# Shaping a minibinder against DNA-deoxyinosine glycosylase

An arginine juts from a loop of the target, DNA-deoxyinosine glycosylase from Dolosicoccus paucivorans, and meets the strands of a 64-residue minibinder. The site also takes in a pair of helical valines and several other loops. All structures and binding effects here are inferred by computation, not measured.

Target sequence: MERTVIHEFEPIYNKDSRILILGSFPSVVSRESNFYYSHPRNRFWPLMARLLESSPVETVEDKKELLLSHGIALYDACIKAQIVGSMDKDLKVEQLADLEPILQTGHIQKIFCNGQKAYDLTTKQLDQAAIKLPSTSPANARYRMDDLVKEWQQILAYL

Starting binder: YRELARQLFDYYAADPRITNIKIHVFELNGRYFFDVFYLKDGERMAATWYERDGEPVLAESSDD

Structure prediction before any mutation:
């Protein structure tokens, strides 16, 4: 059985954005919650709070403000995909995101990709160099929070 | 959801390389999700499953 799934929430960015962080496609939990990285065990939001020396962020509005006030834009590389067979993980990309509004609005100095899938999709679409970062997904079980900090702290050089 | 958690445990336990299986369940919008954590050949692994129409669906896995 095949079904189409769509990225239904907006990119986060403004005129002051300095970096863009891209995921591949929102997880089923994020789609059900209608916001980025909503799985209770995803490390993205606690990682961002730690790197930016913020208190924990709980609400959608606080999460957006954390990113926007620190020059961080957020989106995904894929906005439409088809689930093939019985495994949700086996997504077939049907439509890539249009990144031009973000790139034209902000002053993006570097693009970072949250995980390998995001990196692969992004490098197929763009000529500019992107940096792959270890996935914050709980599925990336080999990386604990401290391991993620060691790799993700490089984003701070562009803020 | 207890029946599916047991099915997932048995699924992973069938592989002799797998030990230390832990399953965490949560509910979102009336749907149950299952975070499975385990060791495979000593390496930390994780997977997330959910139920759809009585069947387990794999959402994410370390074994991509």
């Amino acid at each position: 059985m095949e079904r189409t799934v769509i990225h239904e929430f907006e990119p986060i960015y403004n005129k002051d954005s300095r970096i863009l962080i891209l995921g591949s496609f929102p997880s089923v939990v994020s789609r059900e919650s209608n916001f980025y990285y909503s799985h209770p065990r995803n490390r993205f939001w606690p990682l961002m709070a730690r790197l930016l020396e913020s208190s924990p962020v709980e609400t959608v509005e606080d999460k957006k403000e954390l990113l926007l006030s620190h020059g961080i834009a957020l989106y995904d590389a894929c906005i439409k995909a088809q689930i093939v067979g019985s495994m949700d993980k086996d997504l077939k990309v049907e439509q890539l995101a249009d990144l031009e509004p973000i790139l034209q609005t902000g002053h993006i100095q570097k693009i970072f990709c949250n995980g390998q899938k995001a990196y692969d999709l992004t490098t197929k679409q763009l000529d500019q160099a992107a940096i792959k970062l270890p996935s914050t997904s709980p599925a990336n079980a080999r990386y604990r929070m401290d391991d993620l900090v060691k790799e993700w702290q490089q984003i701070l050089a562009y803020l | 959801y207890r029946e599916l958690a047991r099915q997932l445990f048995d699924y992973y336990a069938a592989d002799p390389r797998i030990t230390n299986i832990k399953i965490h369940v949560f509910e979102l919008n009336g749907r149950y999700f299952f975070d499975v954590f385990y060791l495979k050949d000593g390496e930390r692994m994780a997977a997330t499953w959910y139920e759809r129409d009585g069947e387990p669906v794999l959402a994410e896995s370390s074994d991509d």

That arginine is target Arg41, initially touched by binder His24, Asp35 and Phe37. Each design mutates the running best, beginning with the starting binder. Residues belong to the binder unless marked as the target's.

## 1. Phe26 to Thr, Asp64 to Glu

The effect of Phe26 to Thr with Asp64 to Glu is predicted to be weaker binding. On the first strand, Phe26 rests against target Val29, His39 and Pro40, and threonine trades all that for a hydrogen bond to target Arg41. Position 64 makes no lasting contact either way, so the missing ring is the probable cause.

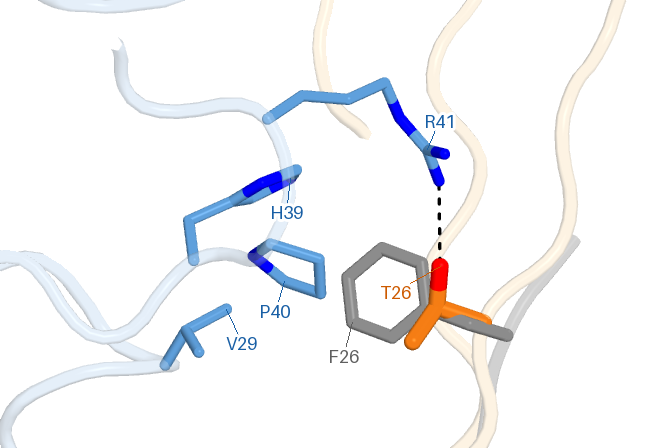
Phe26 to Thr, with the old side chain gray, the new one orange, and target Val29, His39, Pro40 and Arg41 blue. The close-ups each come from a single predicted structure, whose polar contacts are dashed; the text counts only contacts that most of the models share.

## 2. His24 to Leu

The His24 to Leu variant is predicted to bind more tightly than the running best. This first-strand position gives up its hydrogen bond to target Arg41 but still lies against it, and Glu43 gains a salt bridge to target Arg142. Leucine may simply suit the arginine's hydrocarbon stem better. Leu24 carries forward.

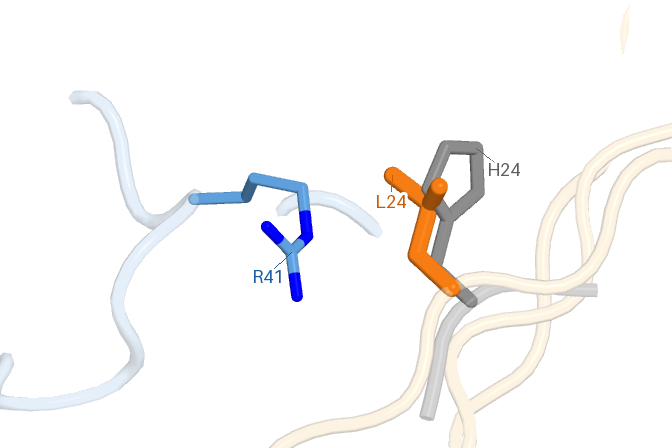
His24 to Leu beside target Arg41.

## 3. Glu60 to Asn

With Glu60 to Asn, predicted recognition of the target is poorer than in the running best. From the fourth strand, both residues hydrogen-bond to target Ser137 and touch target Ala139, so the contacts don't explain the drop.

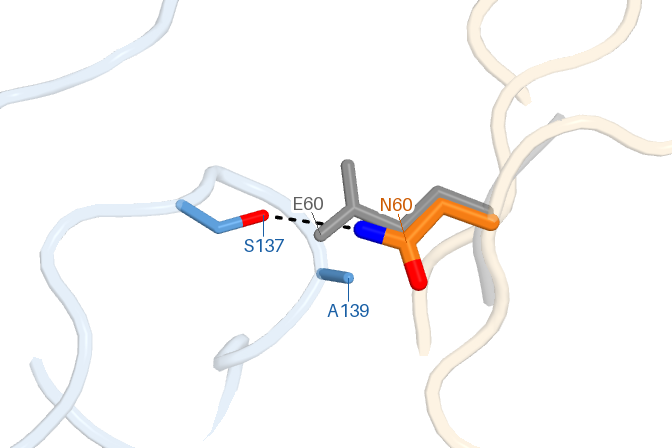
Glu60 to Asn with target Ser137 and Ala139.

## 4. Phe33 to Met

The complex bearing Phe33 to Met is expected to be looser than with the running best. Phe33, on the second strand, covers target Val28 and Val29, which methionine only grazes. A flexible chain seems a poor substitute for a flat ring here, even though both are hydrophobic.

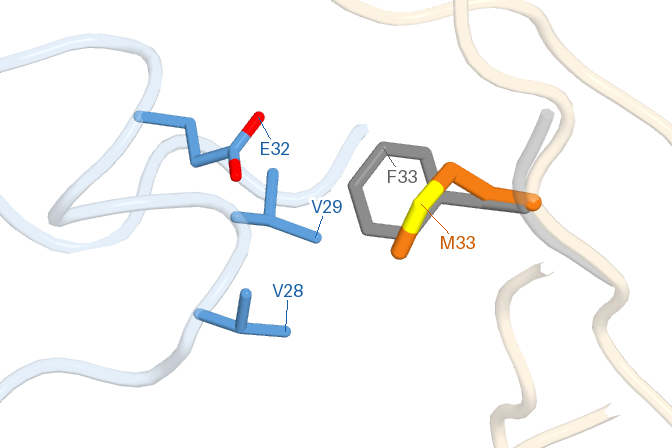
Phe33 to Met with target Val28, Val29 and Glu32.

## 5. Ser62 to Phe

In the Ser62 to Phe variant, the modelled interaction is weakened. The loop serine hydrogen-bonds to the backbone of target Ala139. Phenylalanine instead meets target Ser24, Phe25, Leu91 and Lys117, while the binder shifts and Glu60 loses its bond to target Ser137. The new packing apparently doesn't repay that disruption.

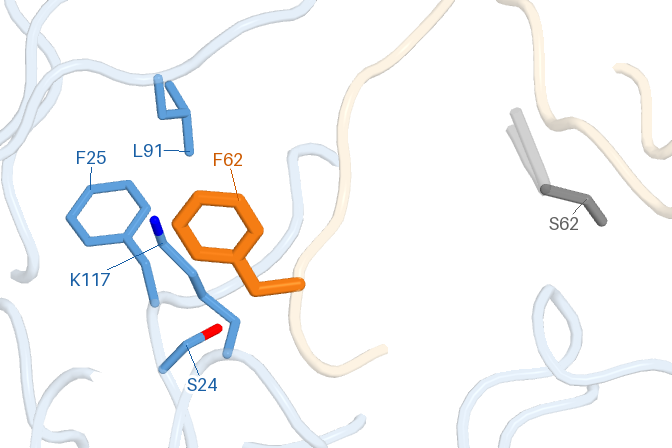
Ser62 to Phe, the old binder overlaid on the new pose, with target Ser24, Phe25, Leu91 and Lys117.

## 6. Arg44 to Glu, Thr48 to Asn

The effect of Arg44 to Glu with Thr48 to Asn, both on the third strand, is expected to be weaker binding. Arg44 lies against target Ala141 and Arg144, and glutamate turns that like-charge pairing into a salt bridge. But the binder shifts, and Glu43, Glu60 and Ser62 lose polar links to the target. Position 48 makes only glancing contact before and after. Relieving a local repulsion may cost more elsewhere, though neither mutation is isolated.

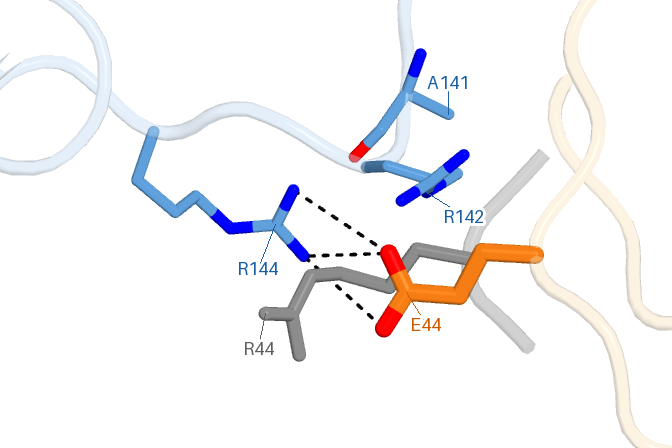
Arg44 to Glu with target Ala141, Arg142 and Arg144.

## 7. Arg44 to Gln, Glu60 to Asn

The variant with Arg44 to Gln and Glu60 to Asn is predicted to bind far less tightly than the running best. Gln44 keeps target Ala141 but leaves target Arg144, Asn60 scarcely reaches target Ser137 and Ala139, and Ser62 loses its hydrogen bond. The drop exceeds that for Asn60 alone, suggesting Arg44 contributes despite its charge.

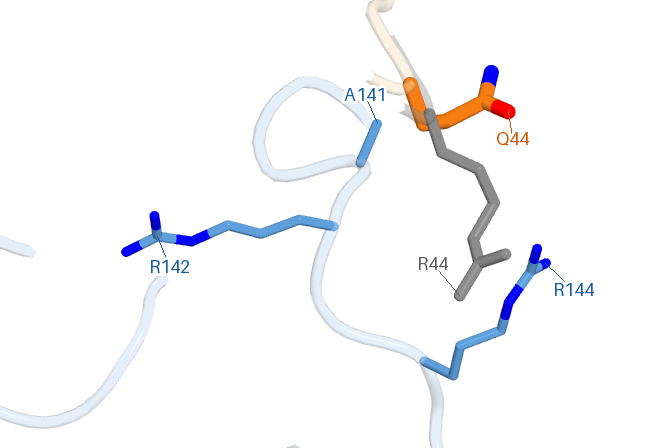
Arg44 to Gln with target Ala141, Arg142 and Arg144.

## 8. Phe33 to Glu, Tyr50 to Lys

With Phe33 to Glu and Tyr50 to Lys, computed recognition is far poorer than in the running best. Beforehand, Phe33 covers the target's valine pair, and third-strand Tyr50 touches target Val28 and hydrogen-bonds to target Asp88. The variant can't be placed reliably, so its contacts are unknown. Plausibly, this greasy patch tolerates charges badly in place of rings.

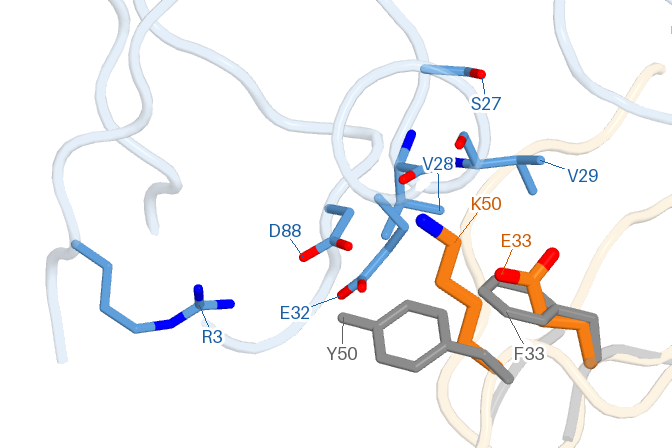
Phe33 to Glu and Tyr50 to Lys, overlaid on the earlier pose, with target Arg3, Ser27, Val28, Val29, Glu32 and Asp88.

## 9. Asp35 to Asn, Leu58 to Ile

The complex bearing Asp35 to Asn and Leu58 to Ile is predicted to be looser. On the second strand, Asn35 keeps the hydrogen bond to target His39 but loses the salt bridge to target Arg41, which also parts from Leu24. On the fourth, Ile58 keeps a backbone bond to target Asp88 and moves from target Lys89 to Met87. The lost charge is the natural suspect, though it isn't tested alone here.

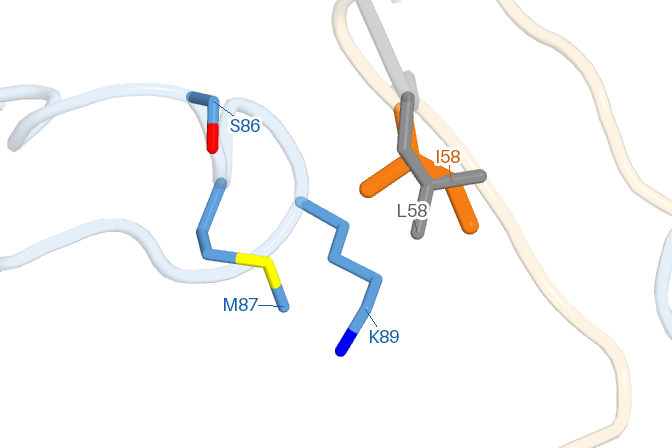
Leu58 to Ile with target Ser86, Met87 and Lys89.

## 10. Phe33 to His, Ala59 to Glu

With Phe33 to His and Ala59 to Glu, the modelled interaction is strengthened. His33 still covers both target valines and adds a hydrogen bond to target Glu32. Where fourth-strand Ala59 merely brushed the surface, glutamate settles against target Ser27, Val28 and Asp88, despite the aspartate's like charge. It also hydrogen-bonds to the backbone of target Val28 and pairs main chains with target Lys89. Either mutation could be responsible, and both carry forward.

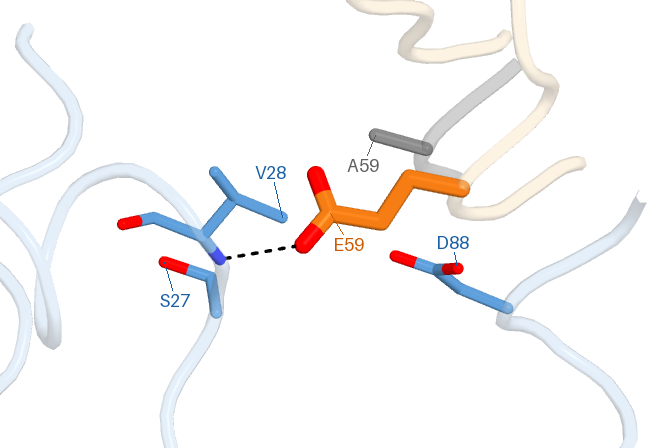
Ala59 to Glu with target Ser27, Val28 and Asp88.

## 11. His33 to Phe, Ala46 to Gly

The effect of His33 to Phe with Ala46 to Gly is predicted to be stronger binding. Phe33 retains the target valines without the bond to target Glu32. Third-strand Gly46 largely gives up alanine's contact with target Ala139, while Phe37 gains target Pro138 and Arg44 regains target Ala141. Removing a methyl may let that target loop settle closer, but the credit can't be divided. Both carry forward.

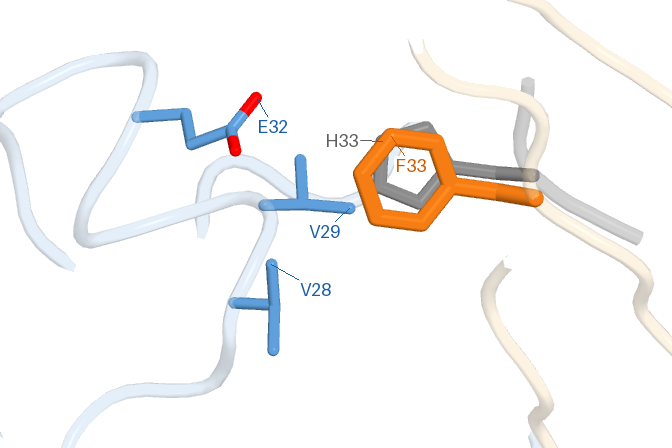
His33 to Phe with target Val28, Val29 and Glu32.

## 12. Pro56 to Val, Glu60 to Arg

The variant with Pro56 to Val and Glu60 to Arg is expected to bind about as tightly as the running best. Arg60 leaves target Ser137 and Ala139 to touch target Ser27 and hydrogen-bond to the backbone of target Phe25. Position 56, previously out of contact, skims target Ser86, which its strand neighbours now engage. Gains and losses seem to cancel, and neither mutation is kept.

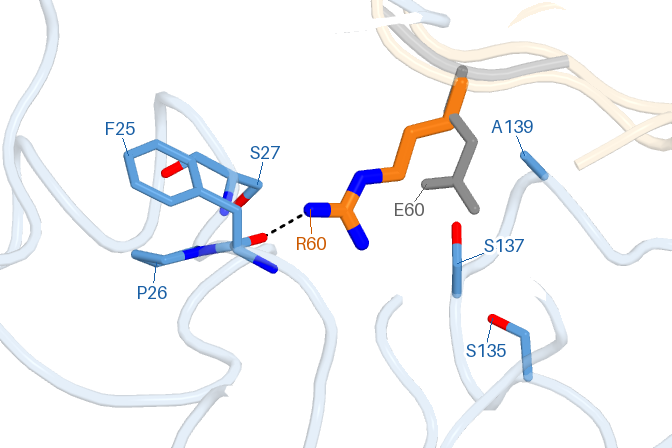
Glu60 to Arg with target Phe25, Ser27, Ser137 and Ala139.

## 13. Asp35 to Leu

In the Asp35 to Leu variant, predicted recognition is poorer. Leucine touches target Arg41 and Pro138 but forfeits the salt bridge and the hydrogen bond to target His39. Leu24 and Phe37 also lose the arginine. Together with design 9, this suggests the carboxylate holds target Arg41 where its hydrophobic partners can reach it.

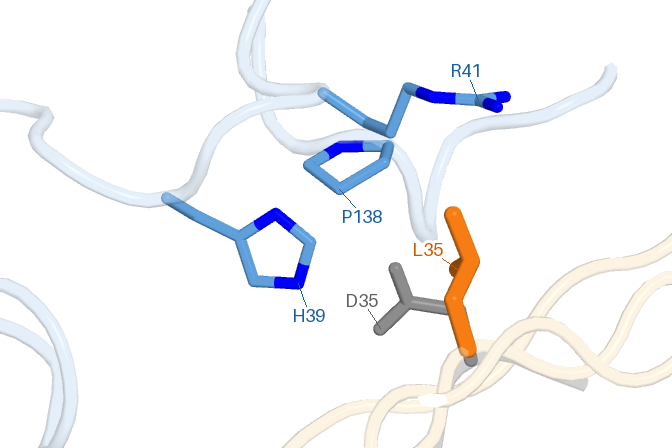
Asp35 to Leu with target His39, Arg41 and Pro138.

## 14. Phe26 to Leu, Tyr50 to Trp

The complex bearing Phe26 to Leu and Tyr50 to Trp is expected to be looser than with the running best. Leu26 keeps target Val29 and Pro40 but misses target His39, while Trp50 touches target Val28 just as tyrosine does. As in design 1, losing the ring at 26 may matter, although the bulkier tryptophan could share the blame.

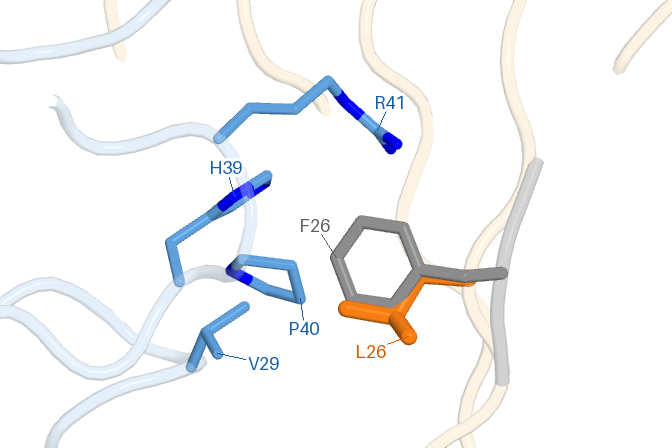
Phe26 to Leu with target Val29, His39, Pro40 and Arg41.

## 15. Glu43 to His

With Glu43 to His, the computed interaction is roughly preserved. By now, third-strand Glu43 only brushes target Arg142, and histidine finds no consistent partner, so there seems little to lose. The running best keeps Glu43.

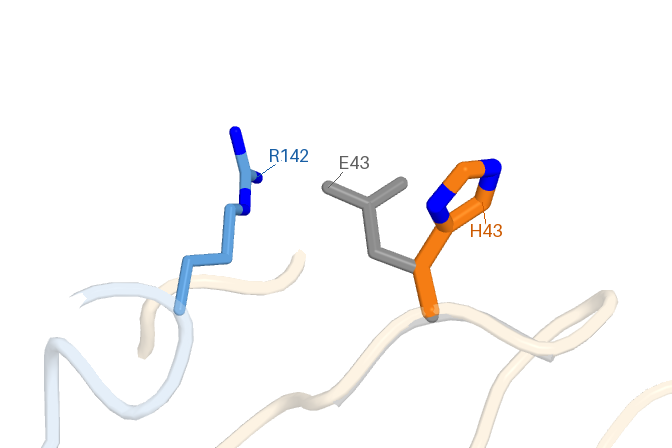
Glu43 to His with target Arg142.

## 16. Arg44 to Pro, Leu58 to Glu

For Arg44 to Pro with Leu58 to Glu, the predicted effect is much weaker binding. Proline still touches target Ala141 but loses arginine's hydrogen bonds to the target backbone at Ala141 and Arg142. Glu58 exchanges contact with target Met87 for a salt bridge to target Lys89, while Glu60 and Ser62 lose their hydrogen bonds. Proline may also distort the strand, though either mutation could contribute.

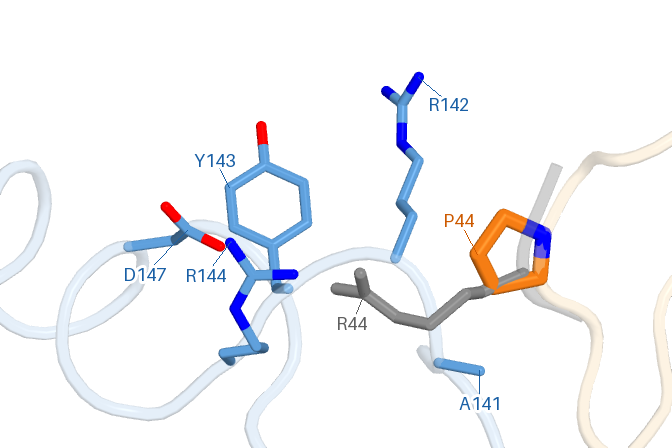
Arg44 to Pro with target Ala141, Arg142, Tyr143, Arg144 and Asp147.

## What this target wants

The overall best is design 11, predicted to bind far better than the start, with a confidently modelled interface. Its net mutations are His24 to Leu, Ala46 to Gly and Ala59 to Glu.

Final binder: YRELARQLFDYYAADPRITNIKILVFELNGRYFFDVFYLKDGERMGATWYERDGEPVLEESSDD

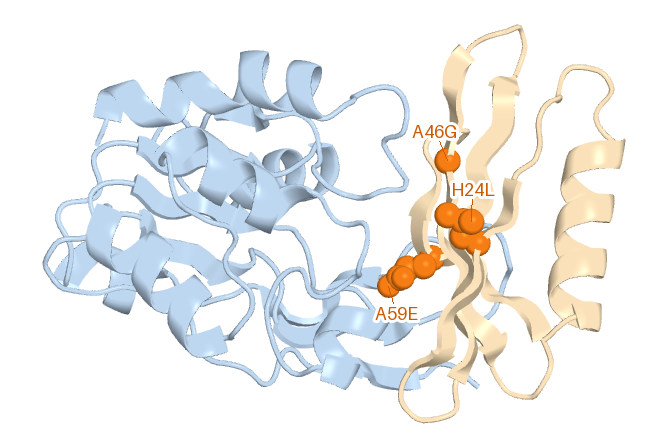
The whole final complex, target pale blue and binder pale orange, with side chains that differ from the start as orange spheres.

Around target Arg41, the predictions favor a carboxylate at binder position 35, flanked by hydrophobic Leu24 and Phe37. Over target Val28, Val29, His39 and Pro40, they favor rings: Phe26, Phe33 and Tyr50, with histidine also plausible at 33. Glu59 adds a hydrogen bond at that patch's edge, though neither it nor Gly46 is tested alone.

Along the target loop from Ser137 to Arg144, they favor hydrogen bonding from Arg44, Glu60 and a small Ser62. Position 60 may need reach more than negative charge, since arginine is tolerated alongside Val56 while asparagine falls short.

The predictions argue against neutralizing Asp35, replacing the rings with flexible or charged chains, and adding bulk at 62. Be wary, too, of replacing Arg44 just because it sits near another positive charge: every design that does so, always with a second mutation, is predicted to bind less well.